# Fitting a nanobody to a DksA C4-type domain protein

The surface covered by this nanobody spanned one face of a helix, several strands and their adjoining loops, mixing hydrophobic side chains with charged and polar ones. It belonged to a DksA C4-type domain-containing protein from Methylophaga.

Target sequence: MRSDLSDRILKRCPTIFRGAKDERHKNIMSYGFECGSGWFEMLLLLSESIEKIASTMKAEGVDDDKLPLVCQVKEKLGGLRYYIEHGNYEINAMIEEAQQKSFGICDVCGAAGQLRVIEGIYMTRCHEHTRSRAW

Starting nanobody: EVQLVESGGGLVQPGGSLRLSCAASGYTSSILASGWYRQAPGKGREFVAAILSDGGTEYADSVKGRFTISRDNSKNTVYLQMNSLRAEDTAVYYCAALVLLNRPDLYWGQGTQVTVSS

Computed backbone of the complex, before any changes:
């Protein structure tokens, strides 16, 4: 994902992405979003929804080290993979829904897309981006 | 969980034909795509063919025009019709399925040997 788009998500969702920048809690999110920029809007909406839940948990007295923590976000086999620690039923349901929806969203441009296989490589692309580079 | 069982491998002369079958069981409604890969001795596993849930197909350049992938949804079975077989087609053929349960993952069969020799 383009670094400017990644930074916008990290800035909007500082609680759940605290592992991206905090040297003491640094995780794989320090490498950014390992997917195409076409999933920016979906990932922003998903991440903001989880951030809101994390903020509520913090206001209810949950310790910072037990708040939801995103460990990695990537594309694999044409679909979204969104790994989180300290999730709950609601958070996990939102992630599962987004992972299913990702198979309908071109990972290059964000338009309606479909799962394709090109030379044995699975990807989700619109018609115009079947030959475009991965991120 | 998804289980895949290949069948139909064997010994065939150059120019001959074989039909491979891949029967799927378990959470088969979660299969997004099915395909065939092959591995010759001393080589990496290579893509042969795939069929997507919408019926779209893709082939490796080395098998285009000779191999046909198809699916019978009533039997949860994917087929690879191999015609005009050549010595270079000798390999273990693996069925693979892209399955979405909690996350997308590939499931593999045990493989079936195809040997093309004069």
């Amino acid at each position: 994902m383009r670094s400017d788009l990644s930074d916008r998500i990290l800035k909007r969702c500082p609680t759940i992405f605290r592992g991206a920048k905090d040297e003491r809690h640094k995780n794989i999110m320090s490498y950014g979003f390992e997917c195409g920029s076409g999933w920016f809007e979906m990932l922003l909406l998903l991440s903001e929804s989880i951030e809101k839940i994390a903020s509520t948990m913090k206001a209810e007295g949950v310790d910072d080290d037990k708040l939801p923590l995103v460990c990695q976000v990537k594309e694999k086999l044409g679909g979204l993979r969104y790994y989180i620690e300290h999730g709950n039923y609601e958070i996990n349901a939102m992630i599962e829904e987004a992972q299913q929806k990702s198979f309908g969203i071109c990972d290059v441009c964000g338009a309606a897309g479909q799962l394709r296989v090109i030379e044995g490589i699975y990807m989700t692309r619109c018609h115009e981006h079947t030959r475009s580079r991965a991120w | 969980e998804v289980q895949l069982v290949e069948s139909g491998g064997g010994l065939v002369q150059p120019g001959g034909s074989l039909r491979l079958s891949c029967a799927a069981s378990g959470y088969t409604s979660s299969i997004l795509a099915s395909g065939w890969y092959r591995q010759a001795p001393g080589k990496g596993r290579e893509f042969v063919a795939a069929i997507l849930s919408d019926g779209g197909t893709e082939y490796a350049d080395s098998v285009k025009g000779r191999f046909t992938i198809s699916r019978d949804n009533s039997k949860n079975t994917v087929y690879l019709q191999m015609n005009s077989l050549r010595a270079e087609d000798t390999a273990v053929y693996y069925c693979a399925a892209l399955v979405l349960l909690n996350r997308p993952d590939l499931y593999w069969g045990q493989g079936t040997q195809v040997t093309v020799s004069s």

All structures were modeled, so every binding effect is a prediction rather than a measurement. Each candidate was built on, and compared with, the current lead, the best design so far. Numbering is sequential along each chain, not an antibody scheme, and residues are the nanobody's unless assigned to the target.

## The binding loops against the helix and strands

The first candidate, p.Arg103Val, replaced a CDR3 arginine that rested against target Tyr83. Calculations indicated that it was neutral toward complex formation. Valine only grazed target Arg81 and Gln99, suggesting that the arginine's packing contributed little.

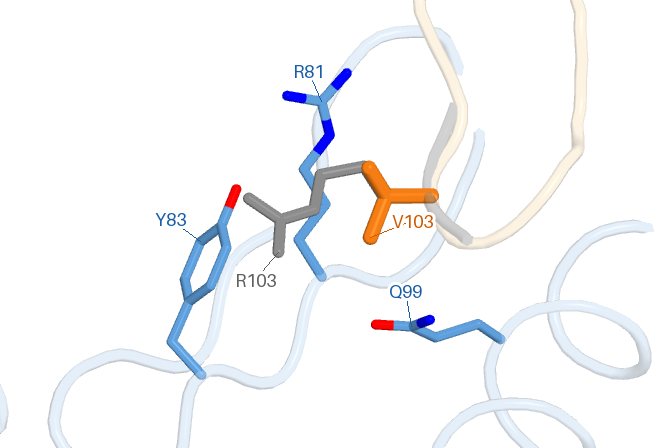
The p.Arg103Val edit, old side chain gray and new orange, with target Arg81, Tyr83 and Gln99 in blue. The close-ups each come from a single predicted structure, whose polar contacts are dashed; the discussion ignores those that don't recur across predictions.

In p.Asp54Gly/p.Leu98Trp, the original CDR2 aspartate hydrogen-bonded to target Gln114, while the CDR3 leucine touched target Leu77, Leu115 and Tyr122. Predicted binding was greatly diminished. Neither new residue could be placed reliably. Tryptophan may have overfilled the site, though the glycine could share the blame.

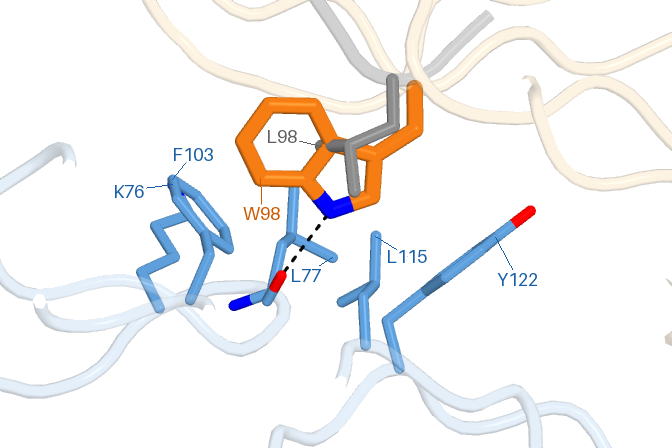
The p.Leu98Trp edit among target Leu77, Leu115 and Tyr122.

Next, p.Ala50His enlarged a CDR2 residue lying against target Val117. With histidine in place, computed binding fell sharply. No dependable binding geometry emerged, perhaps because a polar ring could not fit where a methyl group had.

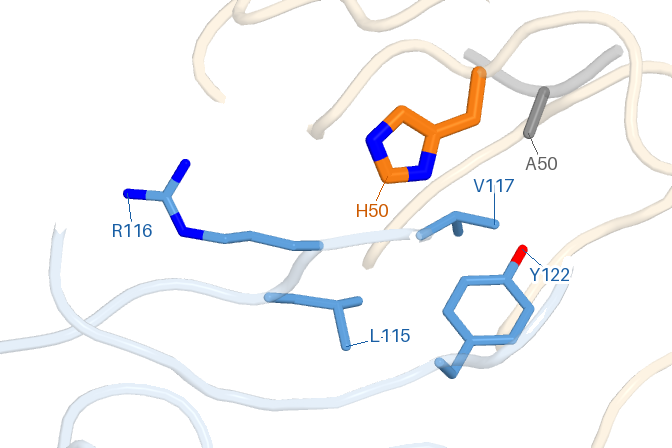
The p.Ala50His edit beside target Val117 and Tyr122.

The pair p.Ser53Arg/p.Arg103Glu changed a CDR2 serine without a steady partner and the arginine on target Tyr83. It likely left modeled complex formation unaffected. Arg53 found no steady partner either, while Glu103 formed a salt bridge with target Arg81 and a hydrogen bond with target Tyr83. The cost of shedding water may have offset those bonds.

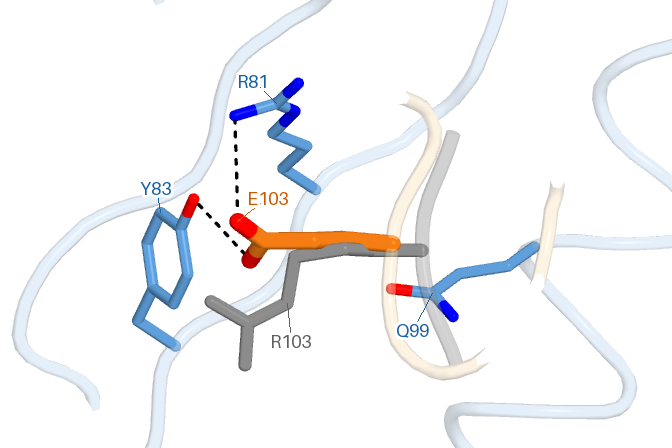
The p.Arg103Glu edit with target Arg81, Tyr83 and Gln99.

The edit p.Asp54Glu lengthened the side chain bonded to target Gln114. This sequence was predicted to bind about as tightly. Glutamate kept no consistent contact, so that hydrogen bond seemed dispensable.

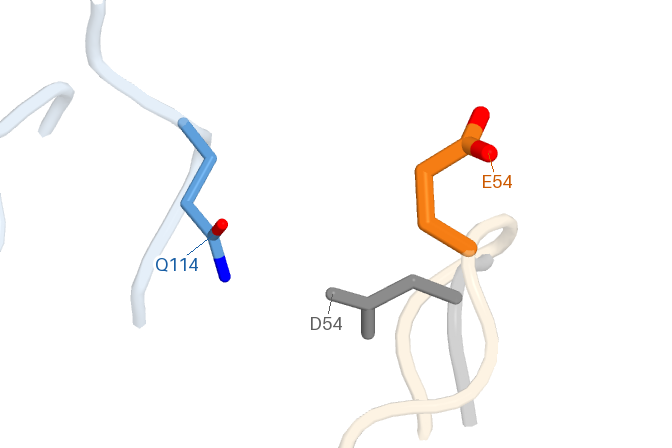
The p.Asp54Glu edit near target Gln114.

With p.Leu32Gln/p.Asp105Ser, CDR1 gave up a leucine touching target Phe103 and Leu115, and CDR3 an aspartate brushing target Leu77 and Arg81. For this binder, the pair severely hindered predicted binding. The modeled arrangement was uncertain. Polar glutamine plausibly suited the oily patch poorly, although the edits were not separated.

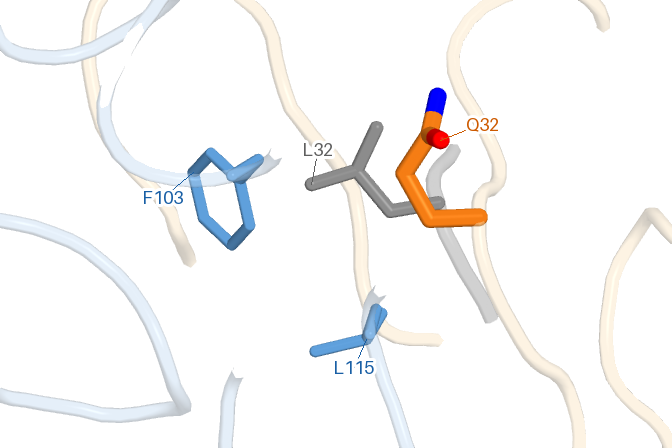
The p.Leu32Gln edit with target Phe103 and Leu115.

Next door, p.Ala33Pro replaced an alanine set against target Tyr122. Calculations indicated that it strongly disfavored complex formation. The nanobody had no convincing placement, possibly because proline restricts the backbone and removes a hydrogen-bond donor.

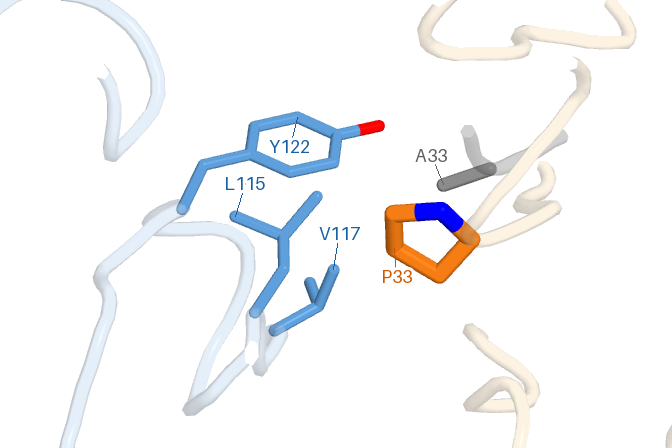
The p.Ala33Pro edit near target Leu115, Val117 and Tyr122.

Two leucines changed in p.Leu52Trp/p.Leu100Arg: the first had contacted target Leu115, the second target Gln100 and Phe103. Computed binding was much diminished, and the new contacts could not be trusted. Extra bulk at 52, charge at 100, or both may have spoiled the fit.

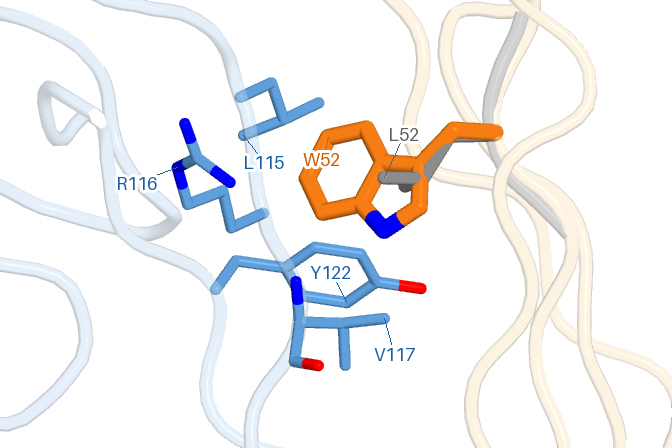
The p.Leu52Trp edit, overlaid on the earlier design's pose, with target Leu115, Arg116, Val117 and Tyr122.

## Along the target's loops

The candidate p.Ser34Thr/p.Glu58Asp altered a CDR1 serine with no regular contact and shortened a CDR2 glutamate lying on target Val117. With both in place, predicted binding rose, and this became the current lead. Thr34 brushed target Tyr122, while Asp58 kept the valine contact and hydrogen-bonded to the backbone of target Glu119. Either edit might have improved the fit.

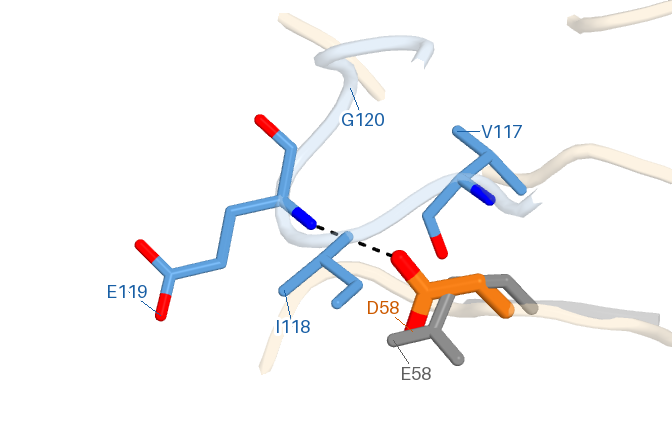
The p.Glu58Asp edit beside target Val117, Ile118, Glu119 and Gly120.

In CDR3, p.Pro104Val replaced a proline that touched target Gly79, Arg81 and Phe103 and hydrogen-bonded through its backbone to that arginine. The models suggested it favored complex formation, and it joined the current lead. Valine retained the bond and nestled against target Leu77 and Phe103, whose hydrophobic surfaces probably suited its branched shape.

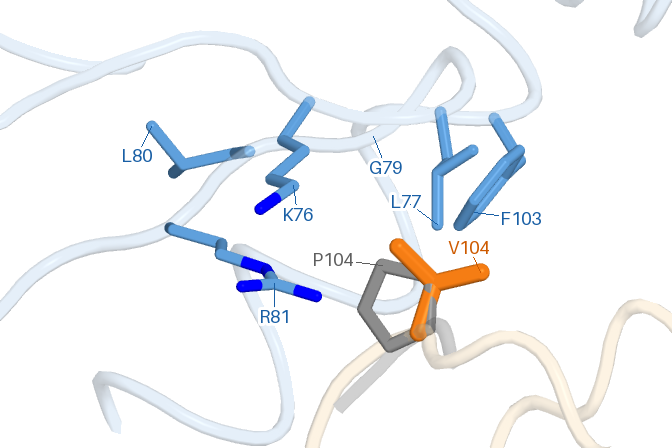
The p.Pro104Val edit among target Leu77, Gly79, Arg81 and Phe103.

Then p.Asp58Leu removed an aspartate that now touched target Val117 and Ile118 and bonded to the backbone of target Glu119 and Gly120. This sequence was predicted to bind more loosely. Leucine lay against target Arg116 and Val117, and framework Phe47 shifted from target Glu119 to Val117. Leu32 lost target Leu115, and Ala50 lost target Val117. These shifts alone did not establish the cause.

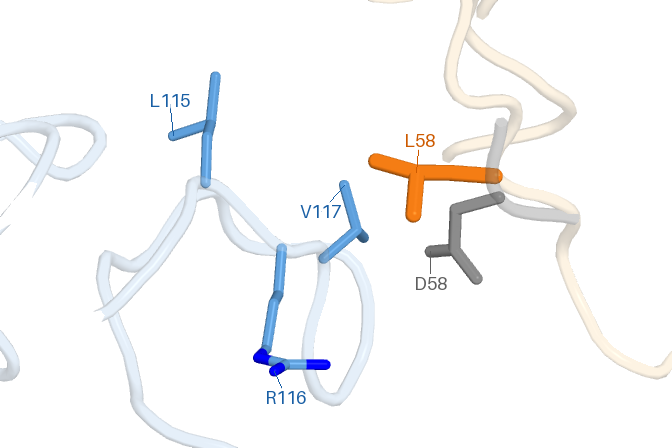
The p.Asp58Leu edit, old binder overlaid on the new pose, with target Leu115, Arg116 and Val117.

## From target Phe103 across to Val117

The pair p.Leu32Phe/p.Val104Trp enlarged two residues sharing target Phe103, which also touched target Leu115 and Leu77, respectively. Together they hindered computed binding. Phe32 merely skimmed target Leu115, while Trp104 spread over target Gly79, Leu80, Arg81, Gln99 and Phe103 and bonded to the backbone of target Lys76. Leu100, Asn102 and Asp105 each lost an interaction, suggesting that added bulk displaced CDR3.

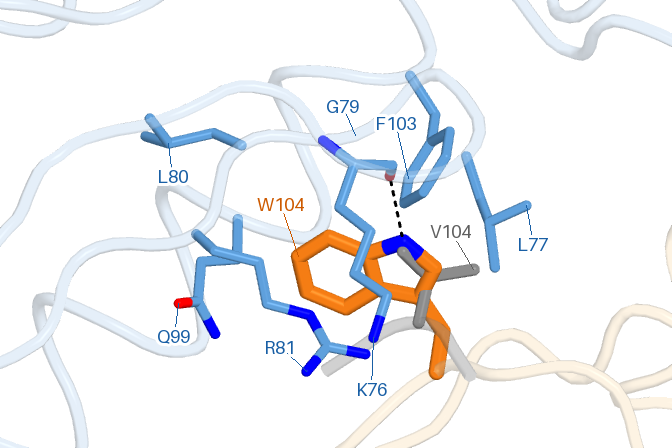
The p.Val104Trp edit among target Lys76, Arg81, Gln99 and Phe103.

In p.Leu32Ser/p.Asp58Gly, both the leucine bridging target Phe103 and Leu115 and the aspartate bonded to target Glu119 and Gly120 shrank. Calculations indicated that this heavily disfavored complex formation. No reliable complex emerged, and lost hydrophobic packing at 32 was one plausible cause.

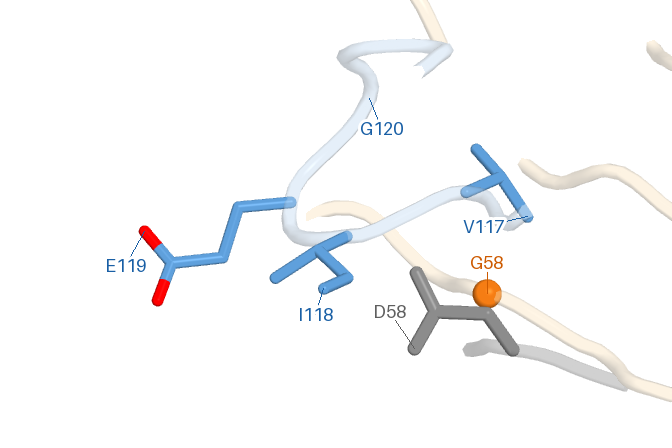
The p.Asp58Gly edit near target Val117, Glu119 and Gly120.

Alone, p.Leu32Pro changed that same bridge between target Phe103 and Leu115. Predicted binding was greatly diminished. Proline reached only the target leucine, while Leu100 lost target Gln100 and Asn102 lost target Glu96. The hold on the helix appeared to depend partly on Leu32.

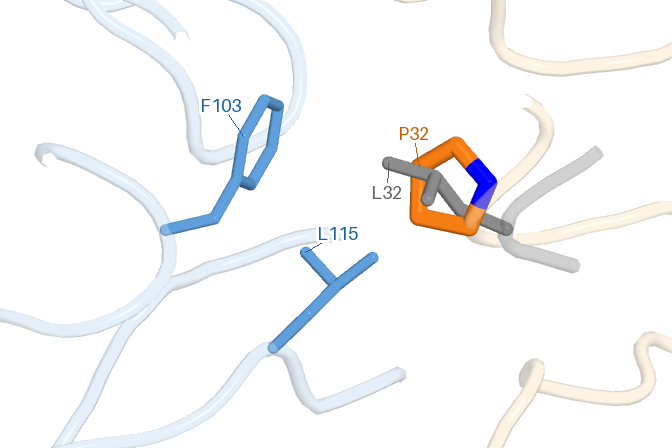
The p.Leu32Pro edit with target Phe103 and Leu115.

The candidate p.Asp58Trp/p.Asn102Ser replaced the loop-bonding aspartate and an asparagine that touched target Glu96 and bonded to target Gln99. With these in place, computed binding stayed level. Ser102 preserved that bond, which came from its backbone. Trp58 lay on target Arg116 and Val117, with the same surrounding shifts as Leu58, so the contacts did not explain their different outcomes.

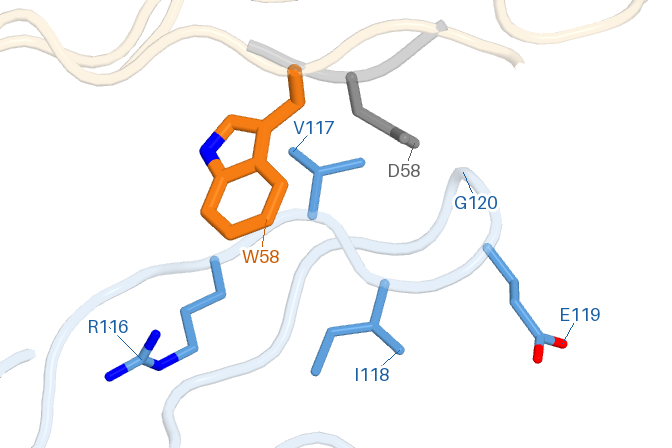
The p.Asp58Trp edit along target Arg116 through Gly120.

By itself, p.Asp58Gly removed the side chain bonded to target Glu119 and Gly120. It likely left modeled complex formation unaffected. Glycine scarcely reached target Val117, which Phe47 now contacted. The hydrogen bonds thus seemed optional, implicating Ser32 in the earlier pair's steep drop.

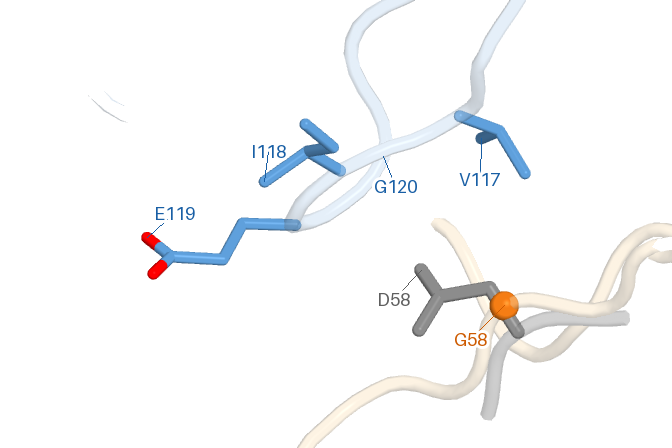
The p.Asp58Gly edit with target Val117 through Gly120.

The reversion p.Thr34Ser trimmed a threonine lightly touching target Tyr122. This sequence was predicted to bind with similar tightness, and the current lead kept threonine. Serine made the same glancing contact, so the methyl group apparently mattered little here.

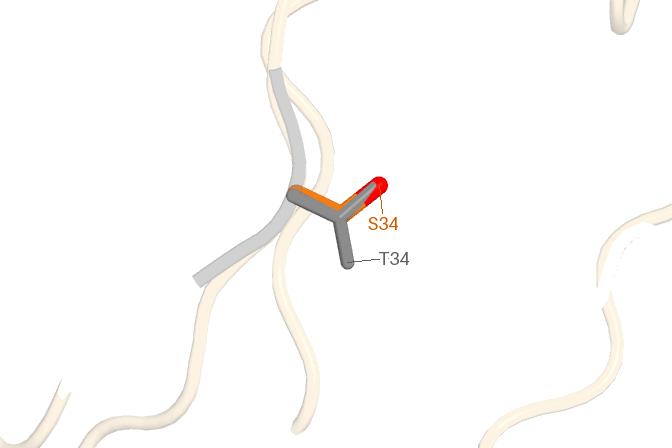
The p.Thr34Ser edit, with no target residue close enough to draw.

The edit p.Leu32Val shortened the leucine spanning target Phe103 and Leu115. For this binder, it hindered predicted binding. Valine kept only the target leucine, suggesting that the position needed reach as well as hydrophobicity.

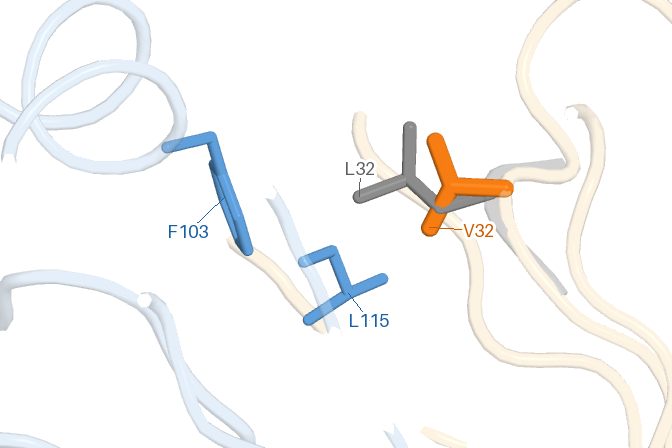
The p.Leu32Val edit with target Phe103 and Leu115.

## The interface as a whole

The best design carried p.Ser34Thr/p.Glu58Asp/p.Pro104Val. Its predicted binding was far better than the starting nanobody's, with moderate confidence in the modeled interface.

Final sequence: EVQLVESGGGLVQPGGSLRLSCAASGYTSSILATGWYRQAPGKGREFVAAILSDGGTDYADSVKGRFTISRDNSKNTVYLQMNSLRAEDTAVYYCAALVLLNRVDLYWGQGTQVTVSS

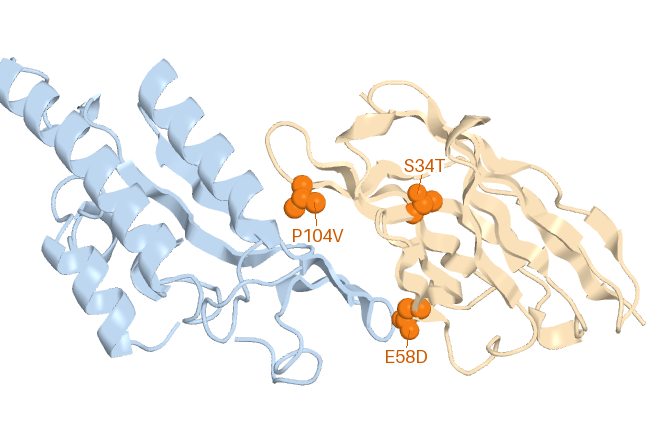
The final complex, target pale blue and nanobody pale orange, with side chains changed from the start as orange spheres.

The predictions favored closely fitted hydrophobic side chains over target Leu77, Phe103, Leu115, Val117 and Tyr122. The clearest preferences were leucine at 32, valine at 104 and small alanines at 33 and 50. Leucines at 52, 98 and 100 also seemed worth keeping, though they were changed only in paired edits. Backbone hydrogen bonds from 102 and 104 tied CDR3 to target Gln99 and Arg81.

Positions 34, 53, 54, 102 and 103 tolerated substitution, and 58 accepted aspartate or glycine, though leucine fared worse. The models argued against proline at 32 or 33, histidine at 50, shorter or polar residues at 32 and, less certainly, large aromatics or added charge within the hydrophobic patch.